# Minibinder design against a DUF4178 domain-containing protein

Target, a bacterial DUF4178 domain-containing protein: MKGEPRGRLHQESEFVFDEFNGLKIEQLIVCENHKSETILIYIKVKNRNWHQYFLDAGIGFWENWDNLEDIEDDEQFKYVDSTEKLNLNGKQISKIYCTSDFKNSRIVIEFKNKEKLILKCVNPEIFDSECELIKTTE

Starting binder: MRPELQDLARDVTQEAKDAGLTADNIDETRRRGREIIERELAAMGSRVTPVDREMVLALFDRKLELAVAEAQ

Modelled complex:
Amino acid sequence: MKGEPRGRLHQESEFVFDEFNGLKIEQLIVCENHKSETILIYIKVKNRNWHQYFLDAGIGFWENWDNLEDIEDDEQFKYVDSTEKLNLNGKQISKIYCTSDFKNSRIVIEFKNKEKLILKCVNPEIFDSECELIKTTE
Amino acid sequence: MRPELQDLARDVTQEAKDAGLTADNIDETRRRGREIIERELAAMGSRVTPVDREMVLALFDRKLELAVAEAQ
């Protein structure tokens, strides 16, 4: 039985996924445009659906996918498995959340070892800002 | 949501900006832009879910607000 709901729009409030506490990330796939700017990310945890996260125009979005159909590179987008590049193998997630401040919204993946992956807009005050994915230990 | 839908919201916002978007006309501009987005989504047919539609429209609404604020 699939118990996870499909799709959710984050509008102006934060969202938090505590259910990942202690679970190991299996894969992170980053969707990039051909300038290598981050568009969105997909996260896989064992025995869970894929979670898609993106931040655009200061709004964090989340969607629940049971499989990644049709994620193939094309003229506009490429999908990069960044798990090894970001040294995520075996890391346990603490939680995933999105802050609610439109001027500085961030989607944050916290790991038990205090590392964080942060998705944020480079310039949150413009409507078409590219995003970046940053790894940090603060 | 598929990244081409993010592009749709961005492109319609850019067209609105090029056509003279202001704080005074933002409500009318939003209505027209949403109509354009709805037609494009309908043309995509079953590839677009109701959740996709909701996300694209919310994204467009916010992008219009940012585009007006950029003039300041």

All structures and binding effects here are computed rather than measured.

Step 1. Once P3H and K17R enter the starting binder, our first reference, predicted affinity is far lower. Binder P3 packs against target C31 and F77, whereas histidine keeps only F77. Binder M1 also loses its backbone hydrogen bonds to target Q52 and E63 and its packing on F54. Position 17 only grazes target F127 either way, so a disturbed N-terminus is the likelier cause.

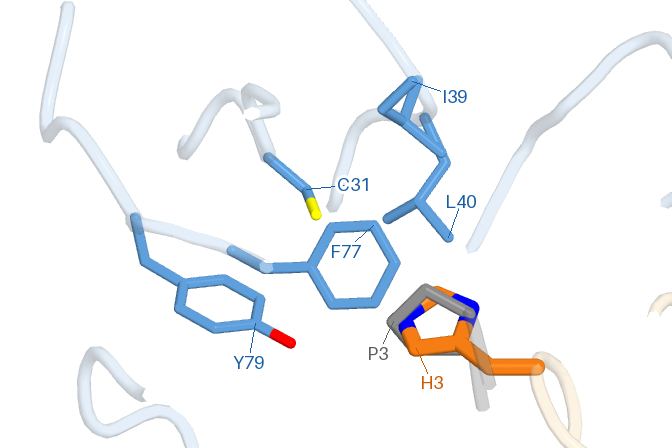
P3H beside target C31, L40 and F77, with the old side chain gray, the new one orange and target residues blue. Each close-up shows one of several predicted models, with close polar atoms joined by dashes; a bond that most other predictions lack is treated as absent in the text.

Step 2. Predicted binding verdict for Q6R with E54T: about steady. In helix 1, arginine trades the glutamine's hydrogen bond to target D56 for salt bridges with D56 and E130, still packing on F54. In helix 3, threonine gives up the glutamate's contact with target L9. The added charge pairing brings no net gain, and the reference stays.

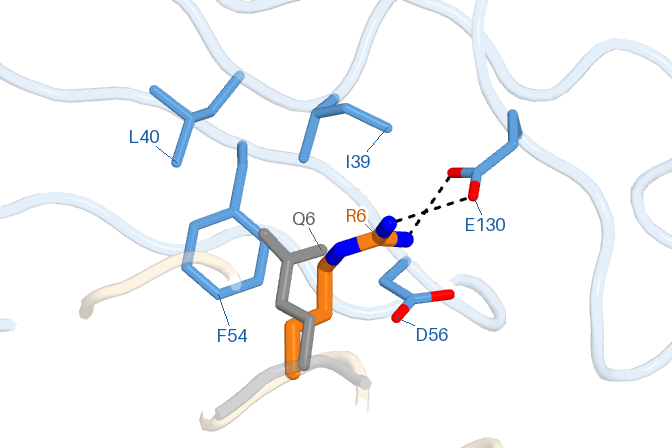
Q6R among target I39, F54, D56 and E130.

Step 3. Swapped into the reference, P3E and L66K severely impair predicted binding. No reliable bound arrangement emerges. Both mutations put charge on largely nonpolar surfaces, where it is plausibly costly: the proline lay on target C31 and F77, the leucine on A57, I126 and F127.

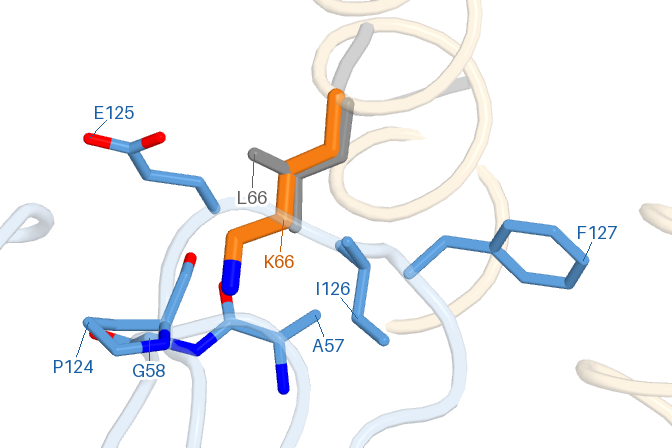
L66K, overlaid on the earlier design's pose, near target A57, I126 and F127.

Step 4. For Q6D with K63I, modelled binding worsens sharply. The binder cannot be placed with confidence. Its Q6 and K63 both engaged target D56, by hydrogen bond and salt bridge respectively. Removing the lysine's charge while bringing a carboxylate close probably makes that acid a poor neighbour.

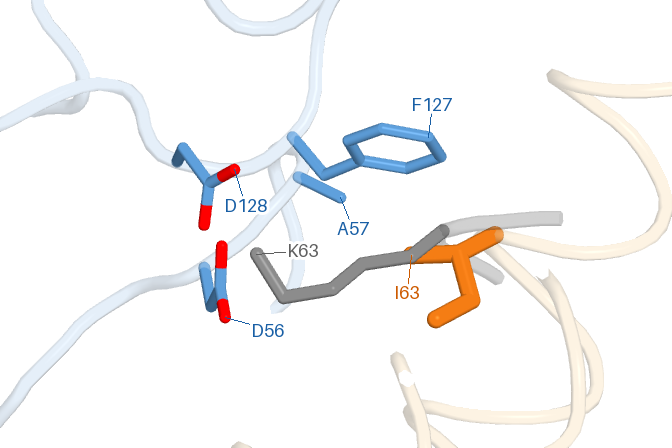
K63I near target D56, F127 and D128.

Step 5. The E54Q and A67P variant, modelled with the target, is seemingly a weaker binder. Glutamine retains little of the contact with target L9. Position 67 gains a backbone hydrogen bond with target F127, but binder E70 loses its own bond to that backbone and its packing on I126. Proline may distort the end of helix 3.

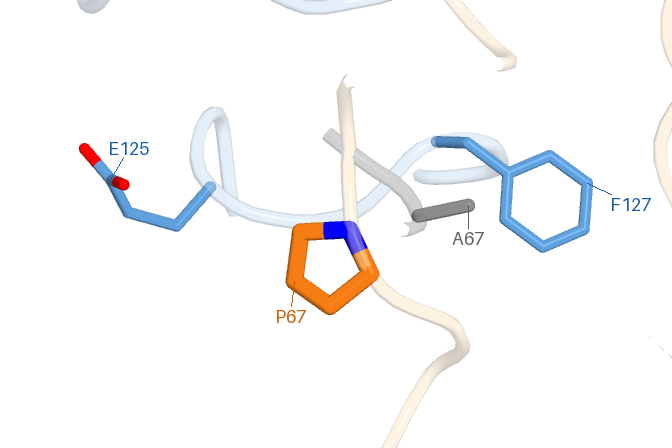
A67P beside target E125 and F127.

Step 6. With A58V and E70Q in the sequence, affinity is expected to be higher. The larger valine packs on target H10, where alanine met L9. Glutamine keeps the packing on target I126 and hydrogen-bonds to the backbone of E125 instead of F127. Binder R10 gains a salt bridge with target E130. Shedding negative charge beside an acidic loop may help, although neither mutation is tested alone. This becomes the reference.

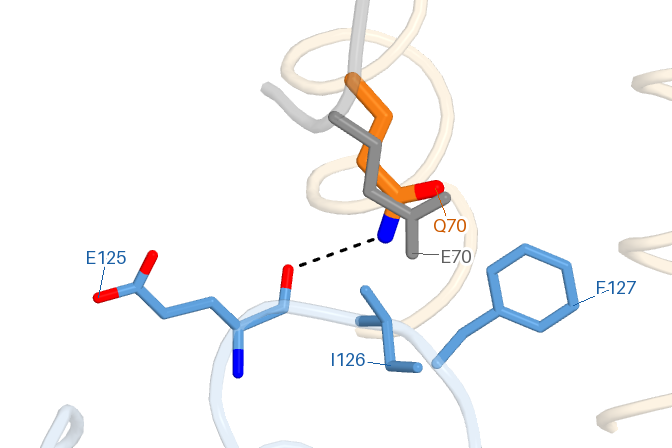
E70Q alongside target E125, I126 and F127.

Step 7. The computed verdict on Q14R with L66I: binding is roughly steady. Arginine keeps the glutamine's contact with target F127 and adds a salt bridge to D128, while binder R10 loses its bridge to E130. Isoleucine covers target A57 and I126 as leucine did, exchanging E125 for F127. The trades seem to balance, and neither mutation is kept.

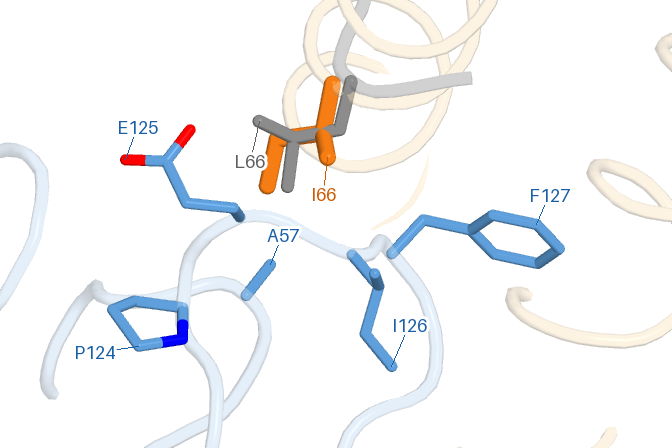
L66I against target A57, I126 and F127.

Step 8. Introduced into the reference, P3M and D7E impair predicted binding. Methionine keeps the proline's contacts with target L40 and F77 but misses C31, and binder M1 again leaves target Q52, F54 and E63. Position 7 has little contact with either acid. Being nonpolar may not suffice at position 3, where proline's rigid ring could orient the N-terminus.

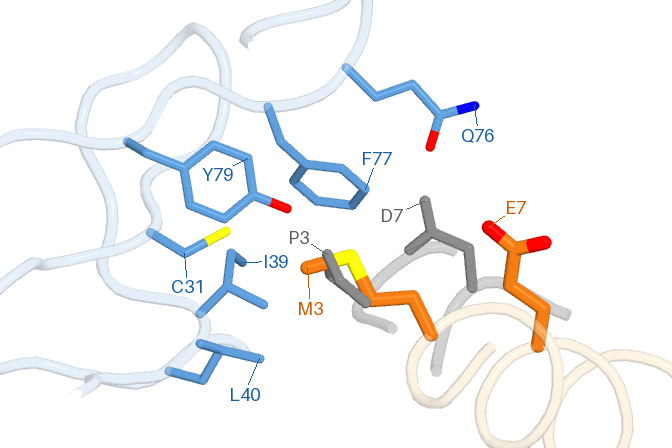
P3M and D7E near target C31, L40, Q76 and F77.

Step 9. With K17V and V51I, modelled binding holds about level. Valine packs on target F127 as lysine did, and position 51 shifts from target R8 to R6. Binder R10 loses its bridge to target E130, and binder Q70 its bond to the E125 backbone, at no evident net cost. The reference is unchanged.

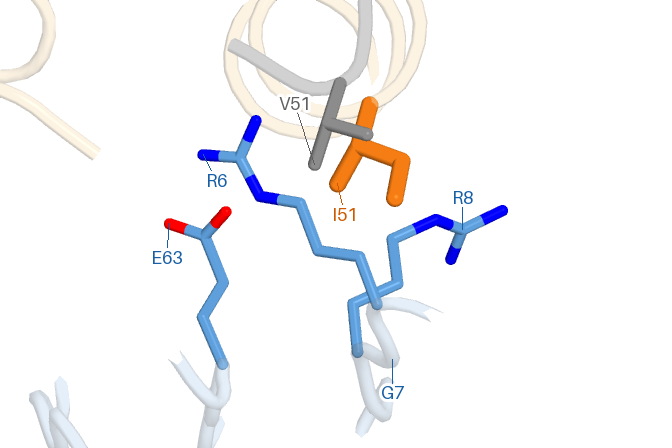
V51I near target R6, R8 and E63.

Step 10. The V51T and M55F variant is predicted to be a stronger binder. Phenylalanine keeps the methionine's contacts with target R8, F54 and F61 and adds L9, so its ring plausibly fills this partly aromatic strand surface better. Threonine lies against target E63, where valine met R8. Binder K63 gains a salt bridge to target D128, though helix 1 loses packing on F127. The pair shares the credit and joins the reference.

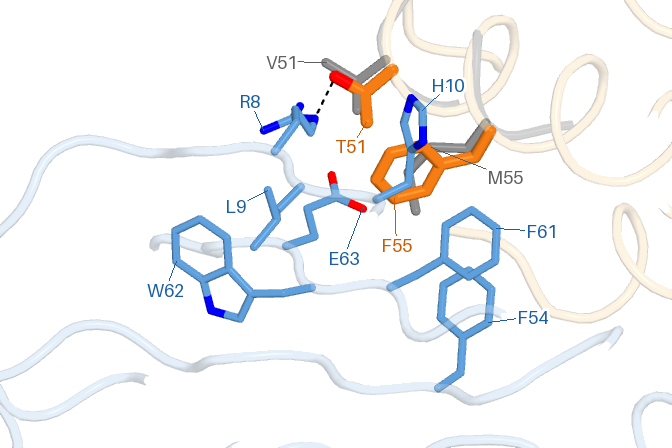
M55F and V51T among target R8, L9, F54, F61 and E63.

Step 11. Once E54K and F55W are in place, computed affinity is lower. Lysine only brushes target H10, where glutamate had no stable contact. Tryptophan keeps the phenylalanine's partners and extends to target H10 and E63, but binder R10 loses its salt bridges to target D128 and E130, and binder K63 its bridge to D128. The bulkier ring may shift the binder off these acids.

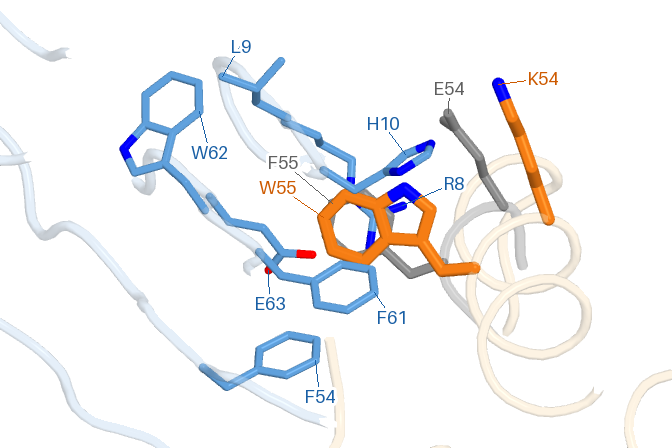
F55W and E54K near target L9, H10, F54, F61 and E63.

Step 12. Predicted verdict for Q6N with R10K: binding is worsened. The shorter asparagine still hydrogen-bonds to target D56 but packs on S129 instead of F54. Lysine preserves the arginine's salt bridges to target D128 and E130. Lost aromatic packing or less favorable charge geometry could be responsible, and the contacts do not settle which.

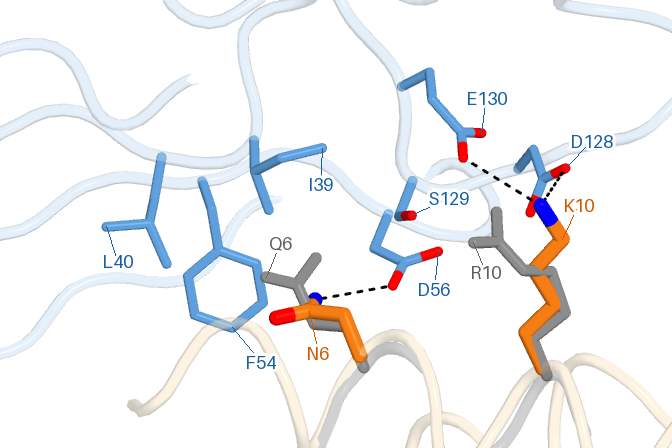
Q6N and R10K among target F54, D56, D128, S129 and E130.

Step 13. Swapped into the reference, P3M and K63A greatly weaken predicted binding. No dependable complex is obtained. The proline's fit against target C31, L40 and F77 is replaced, and alanine cannot pair with D56 or D128. P3M cost less alongside D7E in step 8, which points to the lysine, although the reference differed then.

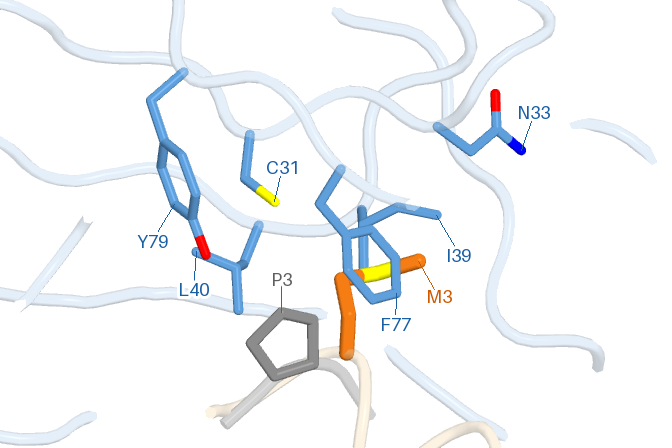
P3M, overlaid on the earlier design's pose, near target C31, L40 and F77.

Step 14. For E4F with R62L, computed binding falls steeply. Phenylalanine packs on target D74 and F77, where glutamate made only slight contact, yet binder M1 loses its hold on target Q52, F54 and E63. Leucine meets target Q11 instead of I59 and F102, perhaps lacking arginine's reach. Either disruption could explain the fall.

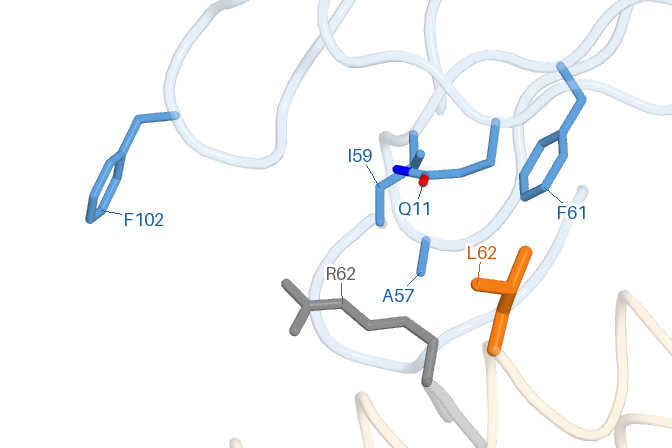
R62L among target Q11, I59, F61 and F102.

Step 15. In the model, the E4A and R10A variant appears to be a much weaker binder. Alanine at position 10 forfeits the salt bridges to target D128 and E130, a likely cost. Position 4 hardly meets the target before or after, but binder M1 loses its contacts again, so that mutation may matter too.

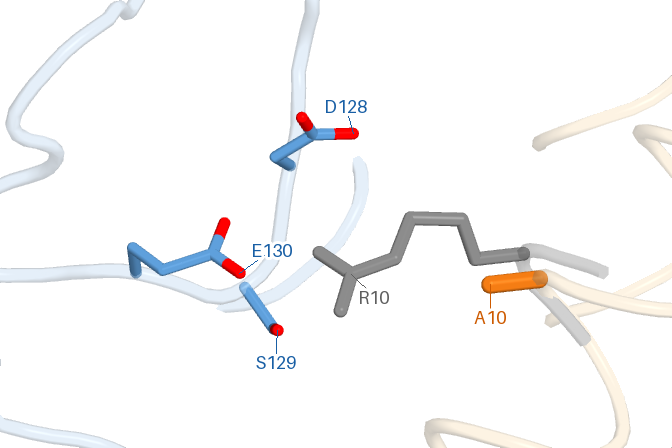
R10A opposite target D128, S129 and E130.

Step 16. Once E54K and K63F are in the sequence, expected affinity is far lower. The lysine at 54 adds only a glancing contact with target L9. Phenylalanine packs on target D56, A57 and F127 but cannot replace the salt bridges to D56 and D128. Binder R10 gains a bridge to target D56 and loses the one to E130. As in steps 4 and 13, a nonpolar residue seems ill suited to position 63.

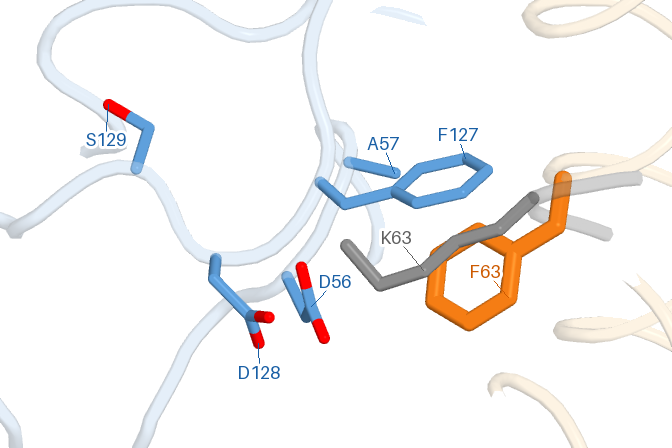
K63F among target D56, A57, F127 and D128.

The best design is the reference from step 10, carrying V51T, M55F, A58V and E70Q. It has a confidently modelled interface and is predicted to bind better than the start.

Final binder: MRPELQDLARDVTQEAKDAGLTADNIDETRRRGREIIERELAAMGSRVTPTDREFVLVLFDRKLELAVAQAQ

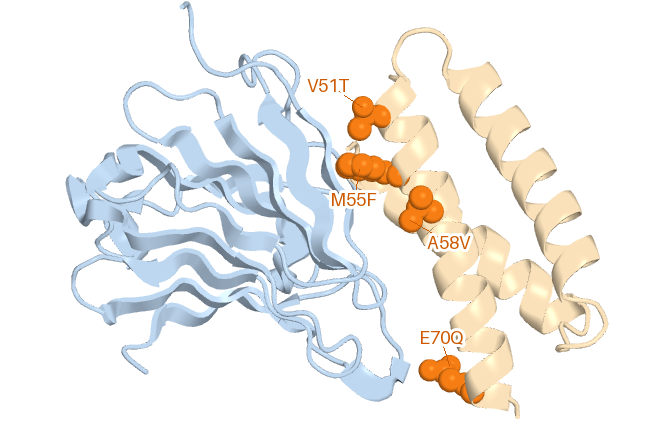
The whole final complex, with the target pale blue, the binder pale orange and side chains that differ from the start as orange spheres.

The predictions favor positive charge facing the target's acids: binder K63 against D56 and D128, and binder R10 against D128 and E130. Binder Q6 hydrogen-bonds to target D56 and packs on F54, and arginine appears tolerated there. At the N-terminus, they favor a compact proline at position 3 against target C31, L40 and F77, with binder M1 held at target Q52, F54 and E63.

Along helix 3, the favored design lays F55 and L59 on the strand surface around target F61, V58 on target H10 and the long R62 side chain on target I59 and F102. It has leucine at 66 against target A57 and F127, with isoleucine apparently tolerated, and neutral polar residues at 51 and 70.

Since every mutation is tested in a pair, the cautions are inferences. The predictions argue against replacing binder P3, stripping the charge from 10 or 63, shortening 6 or 62, and introducing charge at 66, tryptophan at 55 or proline at 67. Added contacts do not reliably improve predicted binding when existing ones are lost.